# Editing a nanobody against human calsequestrin-2

The target was human calsequestrin-2 (UniProt O14958).

Target sequence: LNFPTYDGKDRVVSLSEKNFKQVLKKYDLLCLYYHEPVSSDKVTQKQFQLKEIVLELVAQVLEHKAIGFVMVDAKKEAKLAKKLGFDEEGSLYILKGDRTIEFDGEFAADVLVEFLLDLIEDPVEIISSKLEVQAFERIEDYIKLIGFFKSEDSEYYKAFEEAAEHFQPYIKFFATFDKGVAKKLSLKMNEVDFYEPFMDEPIAIPNKPYTEEELVEFVKEHQRPTLRRLRPEEMFETWEDDLNGIHIVAFAEKSDPDGYEFLEILKQVARDNTDNPDLSILWIDPDDFPLLVAYWEKTFKIDLFRPQIGVVNVTDADSVWMEIPDDDDLPTAEELEDWIEDVLSGKIN

Starting nanobody, numbered sequentially rather than by an antibody scheme: QVQLQESGGGLVQAGGSLRLSCTTSGFKFSRYAFSWFRQAPGEEREFVGAISWSGGSTDYEDSVKGRFTISRDNAKNTFYLQMNSLKTEDTAVYYCAASKYRYFDYTPSEYDYWGQGTQVTVSS

Predicted structure:
């Protein structure tokens, strides 16, 4: 996104007991920063001011949308926070209709703008043409679902749409009412296919996923793909979803030829090992996180502009990284699988 | 169609305990804040306590703090009022309530949906 210079206009409203009902009723979508008390400490004040400026910039960029931007001080408005059900100081909450979404991603203007724009959209994208099928098929790095239904009035479509609302905007839900599209995708009436990232074939959801609850449960059980991309908009939630206290982390810069080739090898490893419930490789493209590159290089003591794979302990950030031989820039799929087996068995820690 | 149904009321000795349940249907339970109110004969409904949509925040009327606990079970679409160390002053009809706004409040006029009430009688 191309961001303008902040124009200095105050668009972010401070909520209080006196104004919160009016503000909540004014907007269909509200971005609410529930911030820690602002102390006299210079470092804490600067950190708050930077986040305030990020919110003001986002509000400026999105001023033509019907989106409200507000703050709640955790100390000054403790009673209001209690009424609103906010219990994580420093958190950003998105209020959409009767939904409350806790934002668990990077507090950055471009991330927030894209996140909010995705939330304005309908939770289910309707596919009705060959071009739209092709666009759907090109999406490989997201979890995506697609179903074929009689119409918008179908009880099965309605359950699907309600499940989509649960996961919006992180998981992509698609539907078609067109028999030609369904034929191209090999979908039967009321059938829903689940696409794990980077896999050749989808999973047809079993015959009784028609309730919202059954669809939500299926998606939750399949939320940890064998290979998944770390995304700025959900990075902290993804990091909390470890296996046995570790993450297997792979750095691959997709725009670099070696990074692209390494990612292709990782995809093959994932396809060959998708039956292993103990394996989930977290792919990080350093281009997605320009502000964190220096921190990660220092913390892990690696060069992020070369392909890397390692294991990271979630408690203390201790890490061990695979050595890549000088005479071959990239490991083979078999070499990666052997290394992964050593990690999972505990030989490498 | 939104429905709230209280259960668990009855007669109990002072110092005893009672657990009220409010079973709900017709809305997405996890998105709402809920409250308990009570009404003694000849009096207006008064706030007893509330629980936030997340379950992480509760608030209570001063006379019941430390004795009453509100909880919720999203899997059962039910929320509860655990009443301990009951006093004769707690005798009332107890009502559960929900608002279509995501916040709780202390006045009955802020609530759109009500149960029919359940009688709690505390004898000396």

All structures and outcomes here were computed, and none was measured.

## Variant 1: A33T/E61A

The main result for A33T/E61A was a much weaker predicted interaction. Neither binder A33 in CDR1 nor E61 in the framework had touched the target consistently, and the variant could not be placed reliably. Branched threonine may have crowded the base of the binding loops, but the edits were not separated. The starting design remained the template.

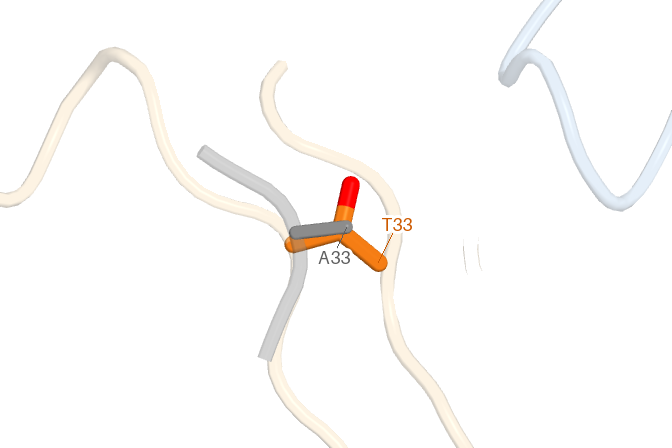
A33T, with the old side chain gray and the new one orange; target residues, otherwise blue, are too distant to appear. Dashes in these pictures mark polar contacts in a single prediction; the text goes by what most predictions agree on, which may be fewer bonds.

## Variant 2: F29L/E61A

According to the prediction, F29L/E61A made the binder worse at holding the target. Neither CDR1 position 29 nor framework position 61 made a stable contact before or after. Binder K28 lost its salt bridge to target E212, and binder Y103 left target L84. New contacts, from binder K28 and S30 to target D98 and from binder W53 to target F86, apparently did not compensate. The edits were dropped.

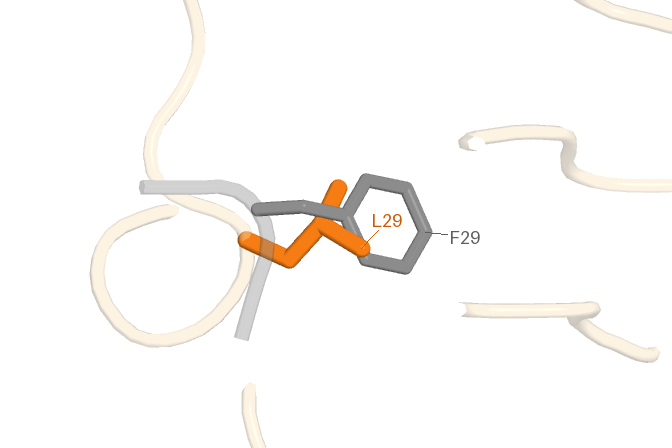
F29L, with no target residue near enough to draw.

## Variant 3: F29L/S30Y/E61A

Carrying F29L/S30Y/E61A, the binder was severely impaired in predicted binding relative to the template. No edited residue engaged the target, and the only loss, binder S57 resting against target K82, hardly explained the drop. Comparison with variant 2 suggested that bulky tyrosine suited CDR1 position 30 poorly in this background. The template stood.

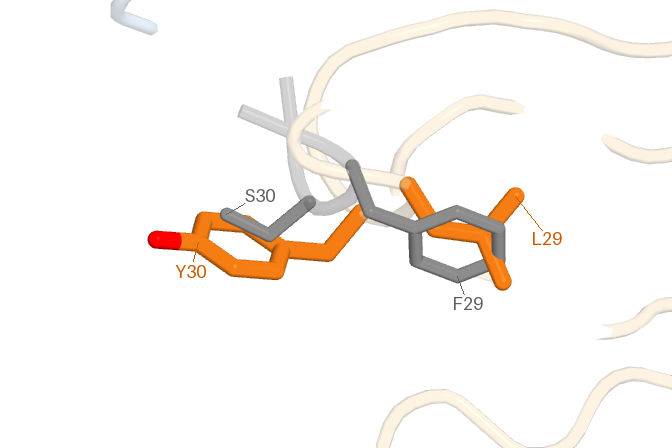
S30Y and F29L, with no target residue in range.

## Variant 4: S30D/S57T

S30D/S57T strengthened the modelled interaction. In CDR2, binder T57 kept serine's contact with target K82, including the hydrogen bond to its backbone, and also reached target G85 and D87, plausibly through its extra methyl group. Binder D30 found no lasting partner, and binder R102 stopped touching target D98. Neither edit could be credited alone, and both entered the template.

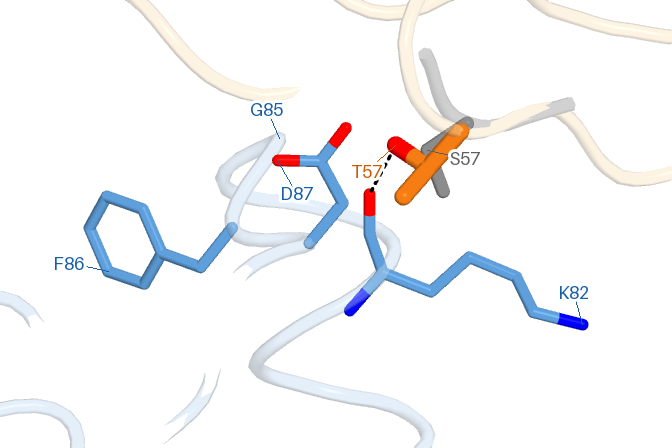
S57T beside target K82, G85, F86 and D87.

## Variant 5: F29L/T57S/E61A/A98T

In the prediction, F29L/T57S/E61A/A98T made the binder slightly better at holding the target. Back as serine, binder residue 57 retained only its contact with target G85, and the other edited positions stayed out of contact. Binder Y32 gained packing and a hydrogen bond with target D98, and binder R102 bonded to the backbone of target R99, while binder D105 lost its salt bridge to target K83.

F29L/E61A had been unfavorable in variant 2, so its effect may have depended on context or been outweighed, perhaps by A98T at the base of CDR3. This variant became the template.

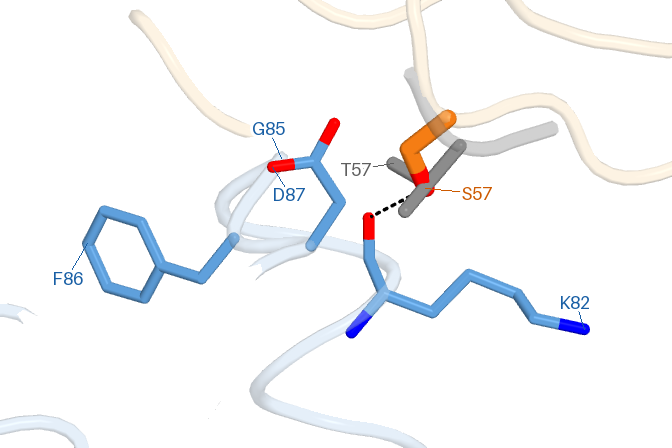
T57S beside target K82, G85, F86 and D87.

## Variant 6: F27Y/T98K/K100R

With F27Y/T98K/K100R, computed binding fell slightly below the template's. These CDR1 and CDR3 positions had no persistent target contact in either form. Binder K28 traded its salt bridge with target E162 for one with E213, binder R31 paired with target E212, and binder W53 reached target G85. The changes suggested a shift in CDR1 but did not explain the decline. The edits were not kept.

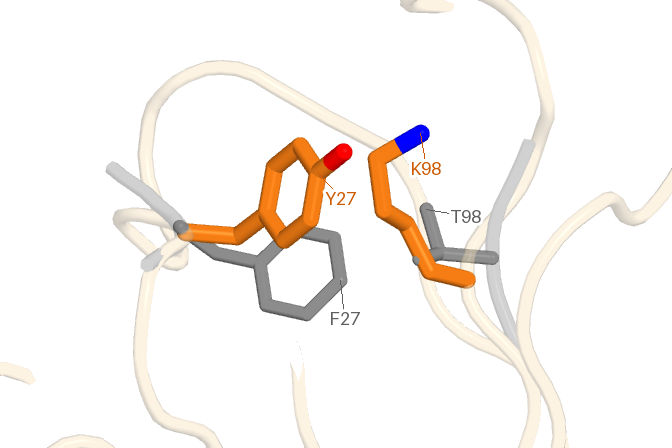
F27Y and T98K, with no target residue close enough to show.

## Variant 7: G56S/S57T/Y101W

G56S/S57T/Y101W left the predicted interaction essentially as it was. Binder S56 hydrogen-bonded to target D87, which glycine had only grazed, and binder T57 restored packing and a backbone hydrogen bond with target K82. Neither aromatic residue at CDR3 position 101 held a contact. Binder D105 regained its salt bridge to target K83, while binder K28 lost its own to target E162. The template was retained.

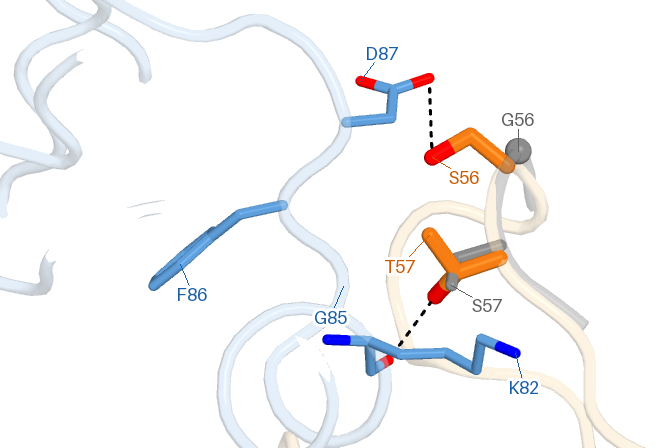
S57T and G56S near target K82, G85, F86 and D87.

## Variant 8: L29I

By the prediction, L29I made the binder no better or worse at holding the target. Neither isomer engaged the target from this CDR1 position, and their similar size and hydrophobicity probably made them interchangeable. The salt bridge from binder K28 to target E162 disappeared at no evident cost. The template kept L29.

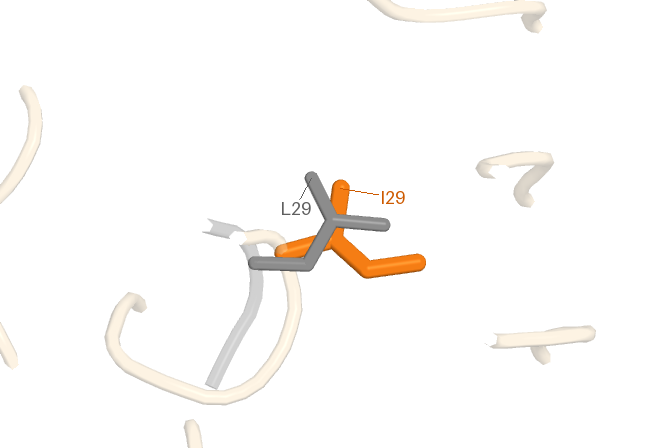
L29I, with no target residue nearby.

## Variant 9: T98K/K100R

Carrying T98K/K100R, the binder was slightly improved in predicted binding. Neither CDR3 position contacted the target steadily before or after, but binder D105 recovered its salt bridge to target K83. The edits may have adjusted the loop, or the added positive charge may have suited this acidic protein. Variant 6 differed only by F27Y, which pointed to that edit as its liability. T98K/K100R joined the template.

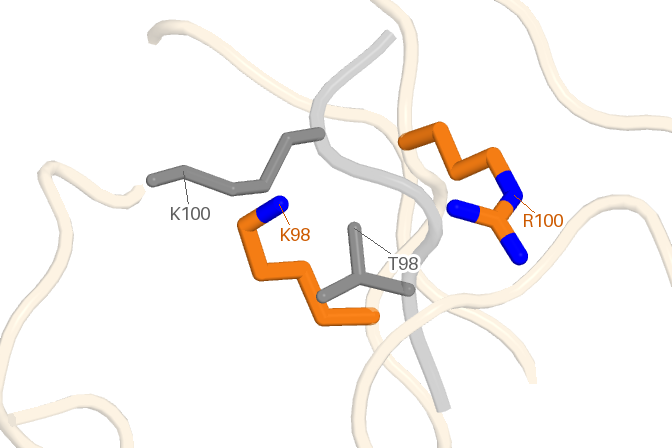
T98K and K100R, with no target residue within drawing distance.

## Variant 10: D59E/R102E

The key finding for D59E/R102E was a greatly weakened computed interaction. In the template, CDR2 D59 formed a salt bridge with target K82, while CDR3 R102 lay against target L95 and hydrogen-bonded to target T100 and the G97 backbone. The variant gave no dependable bound structure. Glutamate cannot donate hydrogen bonds as arginine does and would bring negative charge near target D98, making R102E the likelier cause, although D59E could have contributed. Both were discarded.

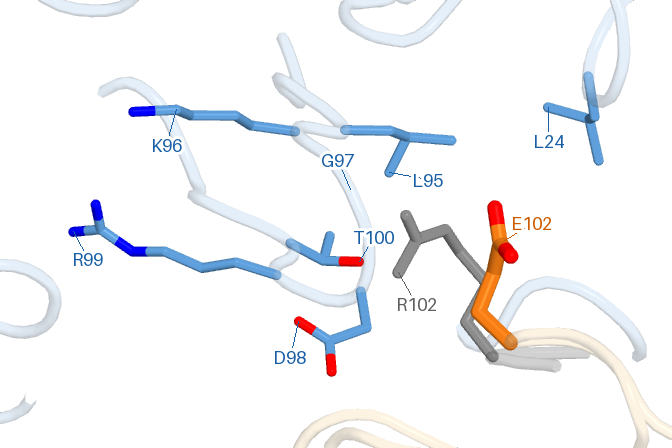
R102E with target L24 and the stretch from L95 to T100.

## Variant 11: G56D/S57T

According to the prediction, G56D/S57T left the binder about equally able to hold the target. Binder T57 kept the hydrogen bond to the target K82 backbone that serine made in this template, and added packing against target K82 and G85. Binder D56 pressed against target D87, bringing like charges together. Extra packing and repulsion may have cancelled, and the template did not change.

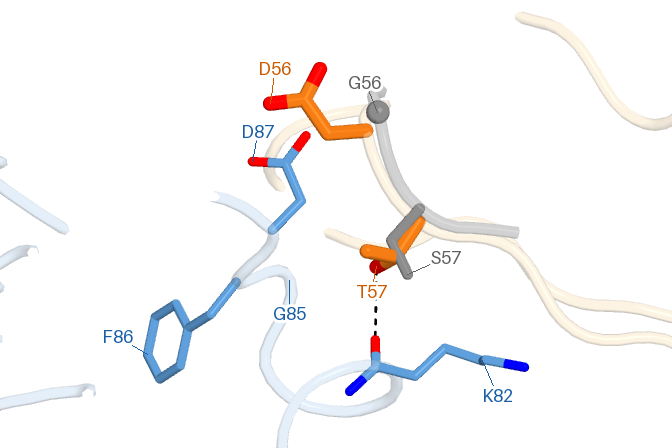
S57T and G56D next to target K82, G85, F86 and D87.

## Variant 12: R100T/Y101W/S109D

With R100T/Y101W/S109D, the binder was slightly impaired in modelled binding. Of these CDR3 residues, only W101 gained a contact, against target K25. Binder R102 and D105 added packing with target D98 and K83 respectively, while binder Y32 lost its packing with target D98. That loss or the more negative overall charge might have mattered, but the contacts gave no clear answer. The edits were set aside.

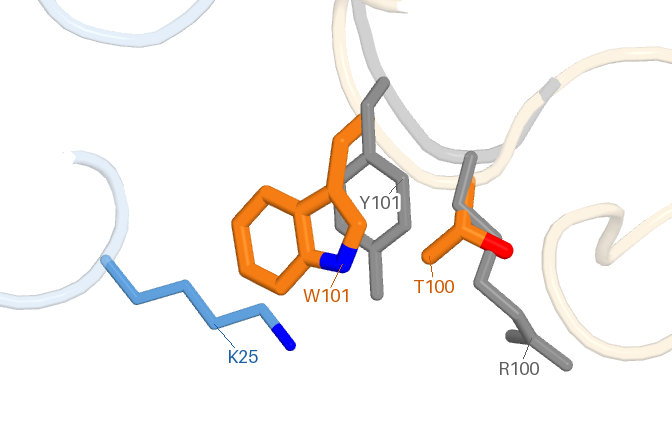
Y101W and R100T with target K25.

## Variant 13: S54R

S54R weakened the predicted interaction. In CDR2, serine had only brushed target G85, whereas arginine formed salt bridges with target D87 and E102. Binder K28 also paired with target E213. However, binder D59 lost its salt bridge to target K82, and binder Y103 came away from target K83. The long side chain seemed to win its new partners at the expense of more useful central contacts. The template kept S54.

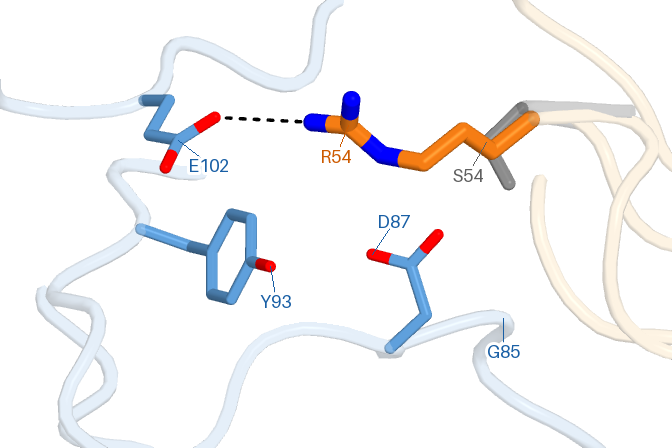
S54R among target G85, D87, Y93 and E102.

## Variant 14: G56S/S57T/K98V

As computed, G56S/S57T/K98V made the binder worse at holding the target. Binder S56 gained packing and a hydrogen bond with target D87, binder T57 added packing against target K82 and G85, and binder Y101 reached target K25. These gains did not explain the decline. G56S/S57T had been part of a neutral change in variant 7, so suspicion fell on K98V, although binder position 98 made no regular target contact and the backgrounds differed. The edits were not adopted.

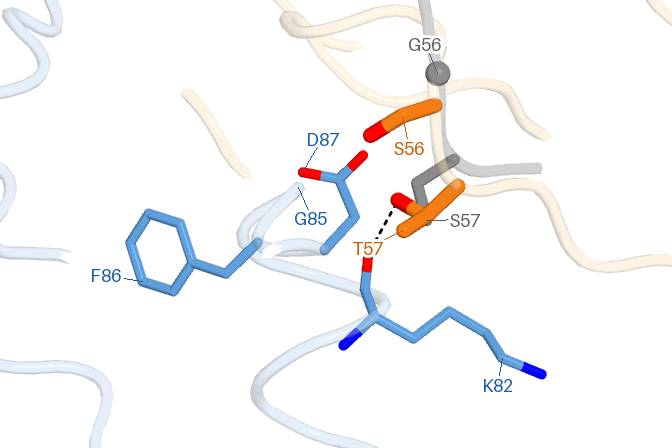
S57T and G56S alongside target K82, G85, F86 and D87.

## The final design: F29L/S30D/E61A/A98K/K100R

Variant 9 was the best design overall, with predicted binding far better than the start and a confidently modelled interface. None of its changed residues contacted the target steadily, so their benefit was presumably indirect.

Final sequence: QVQLQESGGGLVQAGGSLRLSCTTSGFKLDRYAFSWFRQAPGEEREFVGAISWSGGSTDYADSVKGRFTISRDNAKNTFYLQMNSLKTEDTAVYYCAKSRYRYFDYTPSEYDYWGQGTQVTVSS

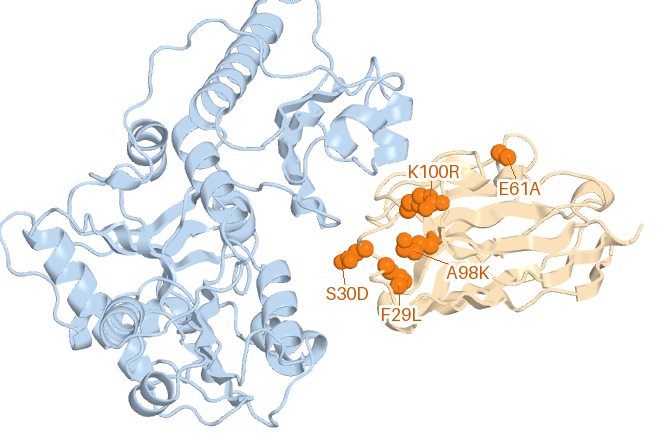
The final complex, with the target pale blue, the binder pale orange and side chains that differ from the start as orange spheres.

## What the predictions favored

The favored interface centred on CDR3. Aromatic binder Y103, F104 and Y106 covered a helical patch made of target F20, L24 and L84 and lysines K21, K79, K82 and K83. Acidic side chains complemented those lysines: binder D59 paired with target K82, binder D105 with target K21 and K83, and binder E110 with target K21. Binder R102 supplied a long hydrogen-bond donor beside target L95, G97 and T100.

In CDR1, basic K28 and R31 met target E212 and D98 respectively, and binder Y32 also hydrogen-bonded to D98. In CDR2, W53 and a small hydroxyl residue at 57, serine or threonine, bonded to the target backbone at L84 and K82. Most interface positions were never edited, so their roles rested on the modelled contacts alone.

Around this core, the predictions favored a binder with phenylalanine at 27, leucine or isoleucine at 29, a small residue at 54, and K98 together with R100. They disfavored tyrosine at 27 or 30, arginine at 54, and especially A33T/E61A and D59E/R102E. Extra contacts near target D87 or K25 did not reliably improve predicted binding, and preserving the central contacts appeared to matter more.